# Mutating a nanobody against a DUF4783 domain protein

The target is a DUF4783 domain-containing protein from Salinivirgaceae.

Target sequence: MLKQIGTVLLLITAFHLHSQTALEMPKKLDLGIKKGDASIVARFFNENLEMAIEGDENIYSARQAEFVLQKFFRAHKPKSFYINHQGGKTNTSYIIGTLSTENGSFKMILLLKKSDISVKIHQLRIENE

Starting nanobody, numbered sequentially along the chain: QVQLVESGGGLVQAGGSLRLSCAASGYTSLITAYGWFRQAPGKEREGVAAMRWVGGATLYADSVKGRFTISRDKGKNTVYLQMDSLKPEDTATYYCAAQTIRSIDEGFSHWGQGTQVTVSS

Structure prediction before any mutation:
């Protein structure tokens, strides 16, 4: 930590950035992805969300999105999920990760938002690597 | 990084049509929306049309509704602006722009170099 006048400004900025740390991915959501459990993941779906999986894209209700994700997980059983990048603000987080499955690797992109007491998925994309 | 390259601009008579193209390359899987903007000499850059990457929802400036159409070819990572019934006041440099997941809720963060559209009477 710098101690000069420029250090004070930098320190205030650092505290501000620290207090605005990106919204962390819930552990249950991470588990649901790693297990390929669409019903667990769907508990985090916003009422409506943007979803794109292997060229199938739309704005889905949470229930519709669950069925789409379940179909994907059944065709591509997950083995692991590695977060390559993440960032965002206090109430918003983007996550870019690699989903390794029994028959291929996929780029998985999530947009998470916090409203009140819950964290919701507003966007989910899965693409071939 | 995302790169955007516009093409299809030119000189056209009033009442005519042009189709602009925007080819996206690089880390395009992060793109969440495309937009077309324009800037005439001495004026501020203004939004013309936008499209969500997922679901294809579109938004148009009132001045171009019914005359301009934004569309995409997802297989080619290309976005188009079909401009019909062109007017002299549509004369501007047209820019393609992209919003990415990293800048969600902040607007468009990546821009092309622009293509000139000139509409003569």
């Amino acid at each position: 930590m710098l101690k000069q006048i420029g250090t004070v400004l930098l320190l205030i900025t650092a505290f501000h950035l620290h207090s605005q740390t990106a919204l962390e991915m819930p552990k249950k959501l991470d588990l649901g992805i790693k297990k390929g459990d669409a019903s667990i993941v769907a508990r985090f779906f916003n009422e409506n969300l943007e979803m794109a999986i292997e060229g199938d894209e739309n704005i889905y209700s949470a229930r519709q999105a669950e069925f789409v994700l379940q179909k994907f997980f059944r065709a591509h059983k997950p083995k692991s999920f590695y977060i390559n990048h993440q960032g965002g603000k206090t109430n918003t987080s983007y996550i870019i990760g690699t989903l390794s499955t029994e028959n291929g690797s996929f780029k998985m992109i999530l947009l998470l938002k916090k409203s009140d007491i819950s964290v919701k998925i507003h966007q989910l994309r899965i693409e071939n690597e | 990084q995302v790169q955007l390259v516009e093409s299809g601009g030119g000189l056209v008579q009033a009442g005519g049509s042009l189709r602009l193209s925007c080819a996206a390359s690089g880390y395009t899987s992060l793109i969440t929306a495309y937009g077309w903007f324009r800037q005439a000499p001495g004026k501020e850059r203004e939004g013309v049309a936008a499209m969500r990457w997922v679901g294809g929802a579109t938004l148009y400036a009132d001045s171009v509704k019914g005359r301009f159409t934004i569309s995409r070819d997802k297989g080619k990572n290309t976005v188009y602006l079909q401009m019909d019934s062109l007017k002299p006041e549509d004369t501007a440099t047209y820019y393609c722009a992209a919003q990415t997941i990293r800048s969600i809720d902040e607007g468009f963060s990546h821009w092309g170099q622009g293509t000139q559209v000139t509409v003569s009477s």

None of these binders has been made or assayed, so all structures and binding effects are predictions.

## 1. R to H at position 52

The nanobody's R52, in CDR2, forms a salt bridge with target E50. With histidine there, predicted binding is about the same, and the starting design remains the parent sequence. H52 hydrogen-bonds to E50 and rests against it, which may make up for the lost salt bridge.

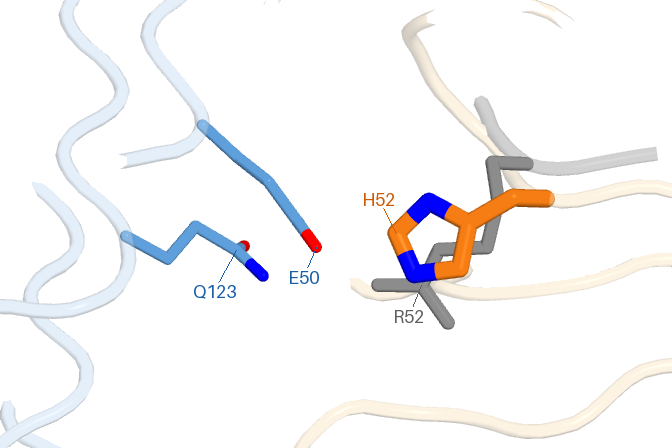
R to H at position 52, with the old side chain in gray, the new one in orange and target E50 and Q123 in blue. Throughout, dashed lines are the polar contacts of just the one model drawn; the text counts only contacts that most of the models share.

## 2. L to Y at position 30 and T to R at position 32

In CDR1, L30 lies against target I96, and T32 grazes target Q123. The variant is a poorer predicted binder and is dropped. It has no reliable modelled placement on the target. Both new side chains are larger, so crowding is plausible, but neither can be singled out.

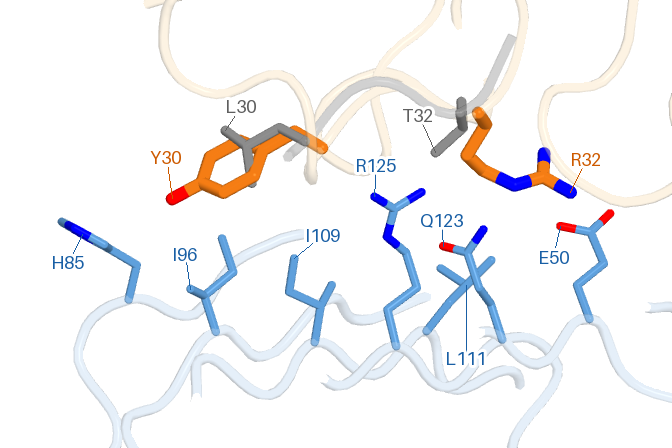
L to Y at position 30 and T to R at position 32, with target residues including I96, Q123 and R125.

## 3. G to L at position 55

G55 in CDR2 makes only glancing contact with target E57 and N58. Leucine gives a much better predicted binder, which becomes the parent sequence.

L55 itself only brushes E57, but its neighbors gain packing: W53 against target E50 and Q123, and V54 against target I59. Framework residue K74 loses its salt bridge to E57. Replacing a flexible glycine may steady the loop in a shape that presents those neighbors well.

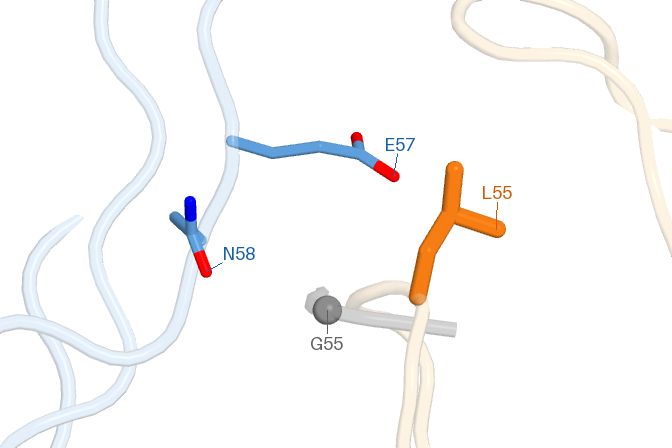
G to L at position 55, beside target E57 and N58.

## 4. W to R at position 53

The CDR2 residue W53 spreads across target E50, M51, A52, Q123 and R125, and hydrogen-bonds to E50. This mutation makes a far poorer predicted binder and is not kept.

R53 forms salt bridges with target E57 and E127 but sits near the positive R125, and the nanobody shifts on the target. The new charge pairs probably cannot repay that repulsion and the loss of a broad aromatic surface.

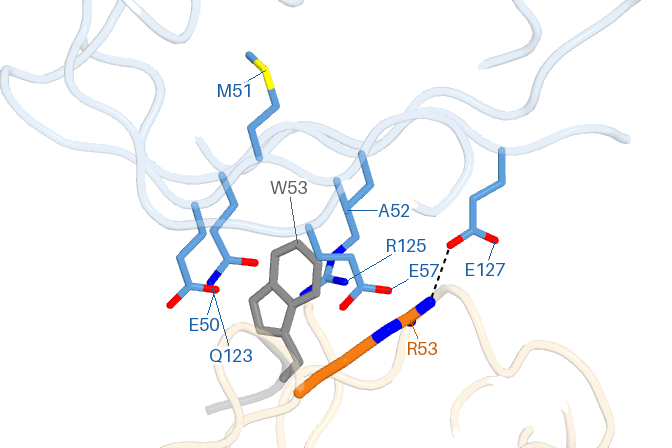
W to R at position 53, with target residues including E50, A52, E57, R125 and E127.

## 5. Q to I at position 99

Q99 in CDR3 has no persistent contact with the target. The isoleucine variant is a much poorer predicted binder, so glutamine stays. I99 makes no lasting contact either, leaving the result unexplained by the interface. One possibility is that glutamine helps support the loop's shape.

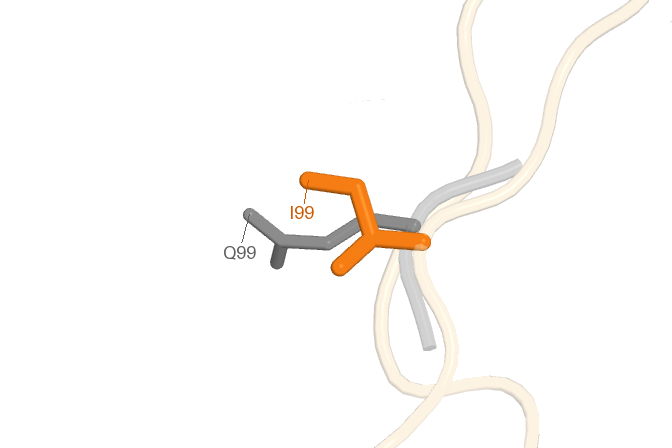
Q to I at position 99, with no target residue near enough to show.

## 6. V to N at position 54

V54 in CDR2 nestles against target E50, N58 and I59. With asparagine, the nanobody is a far poorer predicted binder, and the parent sequence stands. N54 touches and hydrogen-bonds to E50 but no longer packs against N58 or I59. Valine's branched, nonpolar shape seems to be worth more here than the added hydrogen bond.

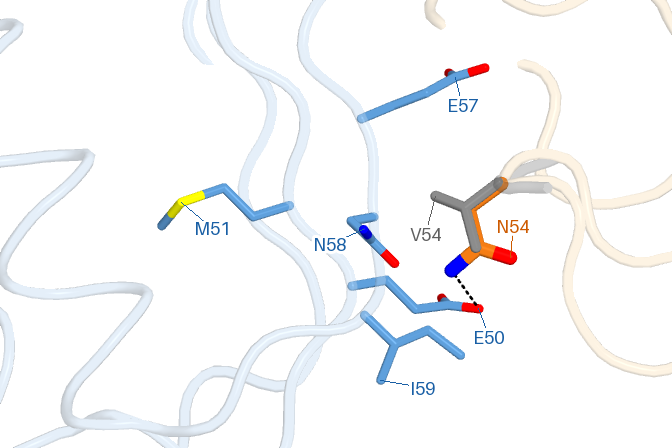
V to N at position 54, with target residues including E50, N58 and I59.

## 7. W to R at position 53 and I to L at position 104

W53 covers the target patch around A52 and R125, while I104 in CDR3 leans on target L111. Together the mutations yield a much poorer predicted binder and are discarded.

R53 again pairs with target E57 and E127 while lying near R125, and L104 only skims L111. The nanobody's I31 also loses its backbone hydrogen bond to R125. The arginine caused a large drop alone, so this variant says little about the leucine.

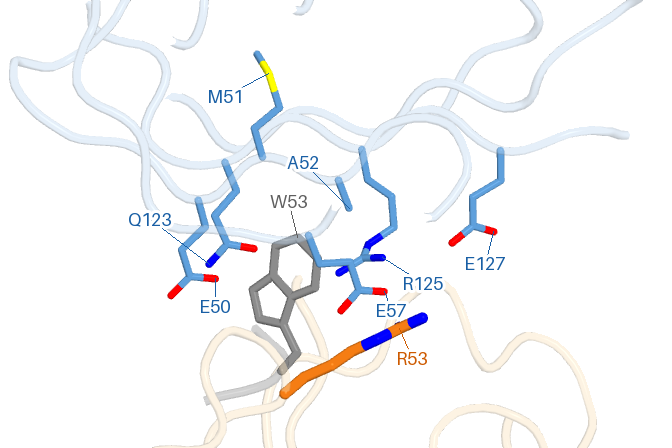
W to R at position 53 in the double mutant, with target residues including E57, R125 and E127.

## 8. A to S at position 57 and I to L at position 104

A57 in CDR2 has no regular partner on the target, and I104 contacts target L111. The result is a far poorer predicted binder, leaving the parent sequence unchanged. The modelled complex is too uncertain to read contacts from, so the drop could come from either mutation or from their combination.

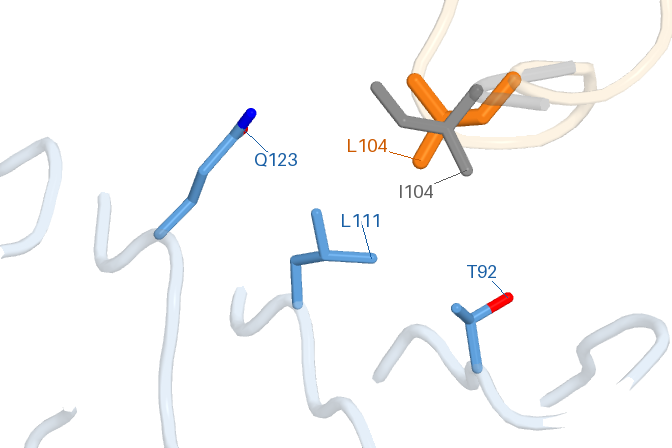
I to L at position 104, with target T92, L111 and Q123.

## 9. I to L at position 104 and S to D at position 109

Both sites are in CDR3, where I104 rests on target L111 and S109 makes no sustained contact. This variant is a better predicted binder, and both mutations enter the parent sequence.

L104 now lies along target G88, K89, T92, S93 and Y94, while D109 has no stable target partner. The nanobody's I101 gains packing against target I109 and K74 regains its salt bridge to target E57, although D105 comes near the like-charged target E50. Leucine's different branching may suit the new patch, and aspartate may influence the loop, but the gain belongs to the pair.

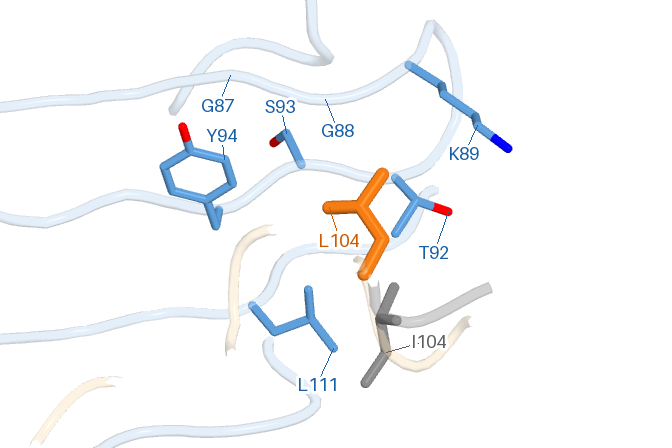
I to L at position 104, with target residues including G88, K89, T92, S93, Y94 and L111.

## 10. T to A at position 32

T32 in CDR1 touches target Q123 only lightly. Alanine makes the nanobody a much poorer predicted binder and is not carried forward. No dependable bound arrangement emerges. So light a contact hardly explains the loss, and threonine's hydroxyl or branched shape may instead help organize CDR1.

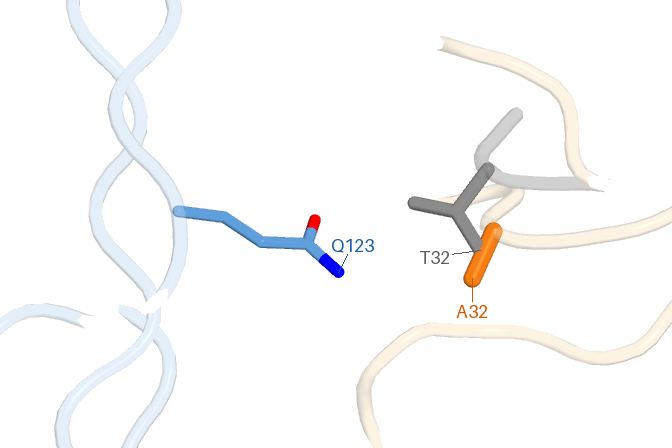
T to A at position 32, next to target Q123.

## 11. S to G at position 29 and R to K at position 52

S29 in CDR1 hydrogen-bonds to target K107 and has a backbone hydrogen bond with target R125, while R52 pairs with target E50. A poorer predicted binder results, and neither mutation is kept.

K52 preserves the salt bridge and G29 the backbone bond, but the K107 bond disappears, as does one between the nanobody's D105 and target Q123. These losses may explain the drop, though the two mutations cannot be separated.

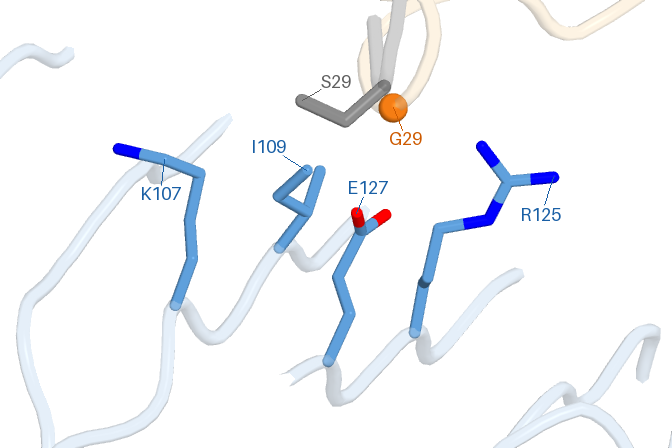
S to G at position 29, with target K107, I109, R125 and E127.

## 12. S to G at position 29 and W to P at position 53

In the current parent sequence, S29 bonds to target K107 and R125, and W53 sits against target A52 and R125. This combination is a far poorer predicted binder and is set aside.

G29 retains only the backbone bond, P53 just reaches target E57, and I31 loses its backbone bond to R125. Losing the aromatic ring is a likely contributor, as in variant 4, but glycine and proline could also alter their loops.

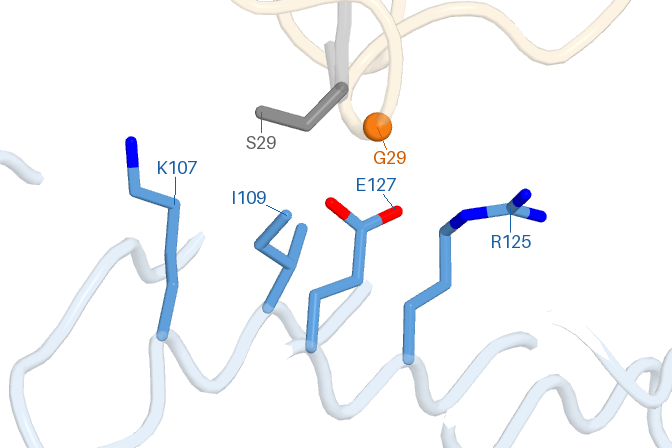
S to G at position 29 in this variant, near target K107, I109, R125 and E127.

## 13. S to D at position 29

Here S29, the partner of target K107 and R125, changes alone. Predicted binding is essentially unchanged, so serine stays. D29 keeps the backbone bond to R125 and forms a salt bridge with K107, but it also lies near target E127. The attraction and repulsion may roughly cancel.

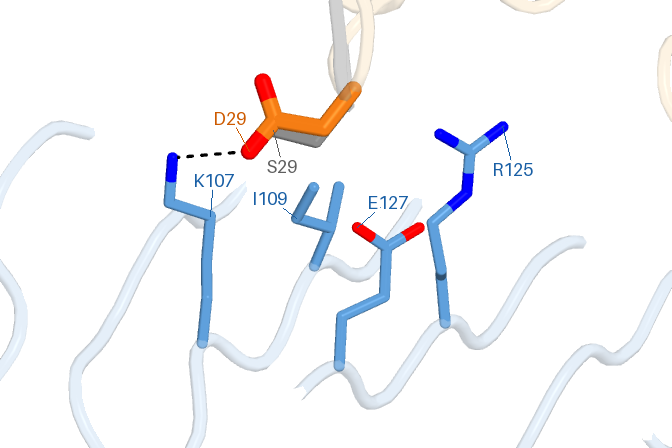
S to D at position 29, among target K107, I109, R125 and E127.

## 14. L to Y at position 55

L55 in CDR2 now rests against target N58. The tyrosine variant is a comparable predicted binder, and the parent sequence keeps leucine. Y55 contacts target I59 instead, and the nanobody's D105 is no longer close to target E50. This tolerance fits the idea that replacing glycine matters more than the exact contact made.

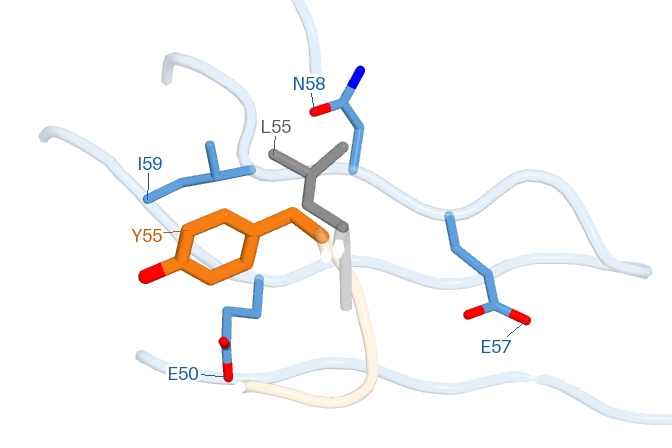
L to Y at position 55, with target E50, E57, N58 and I59.

## 15. A to S at position 57

A57 in CDR2 still has no consistent target contact. Serine produces a better predicted binder and joins the parent sequence.

S57 has no consistent contact either, so the interface does not explain the gain. S57 and L104 fared badly together in variant 8, which differs from this one only in lacking D109. Their effect therefore appears to depend on the surrounding sequence.

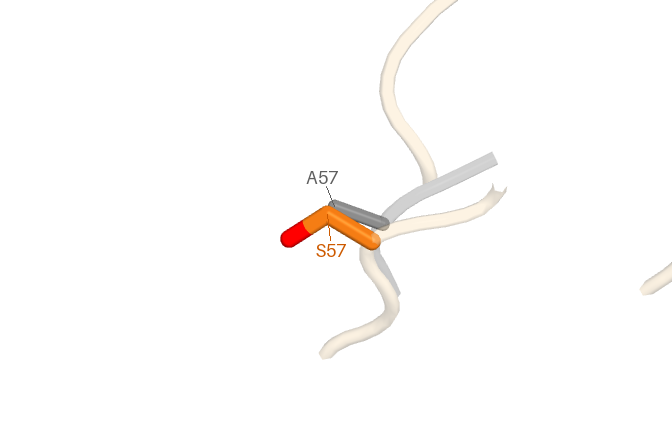
A to S at position 57, with no target residue within drawing range.

## What the predictions favor for this target

The best design is variant 15, a much better predicted binder than the start, with a confidently modelled interface. It carries G to L at position 55, A to S at position 57, I to L at position 104 and S to D at position 109.

Final sequence: QVQLVESGGGLVQAGGSLRLSCAASGYTSLITAYGWFRQAPGKEREGVAAMRWVLGSTLYADSVKGRFTISRDKGKNTVYLQMDSLKPEDTATYYCAAQTIRSLDEGFDHWGQGTQVTVSS

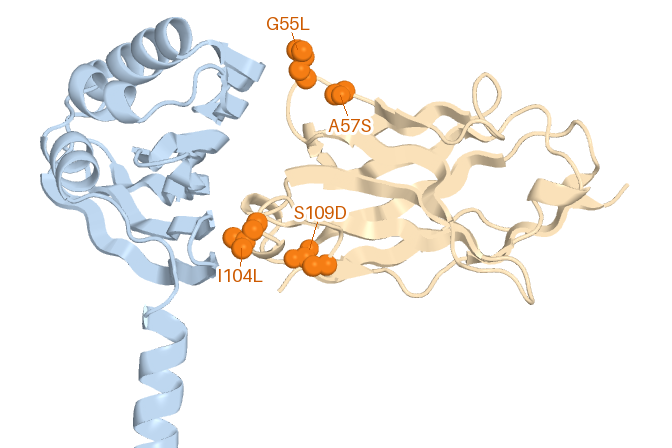
The final complex, with the target in pale blue, the nanobody in pale orange and the mutated side chains as orange spheres.

In CDR2, the predictions favor packing: a broad tryptophan at 53 against target E50, A52 and R125, a compact nonpolar valine at 54, and leucine or tyrosine over glycine at 55. Arginine or histidine at 52 can partner target E50. In CDR1, they favor serine or aspartate at 29 facing target K107, with L30 on target I96 and the backbone bonds to target R125 intact.

In CDR3, the modelled interface rests on nonpolar I101 against target Y94, I109 and L111, and on L104 against target G88, K89, T92 and S93. That leucine is favored in the company of D109, as is S57. Salt bridges link the nanobody's R72 and K74 to target E57 and its E106 to target K89, although these positions, like 101, were never varied.

The predictions disfavor trading the packing at 53 or 54 for polar contacts. They also argue for keeping T32 and Q99, where a single mutation costs a great deal despite little or no contact with the target.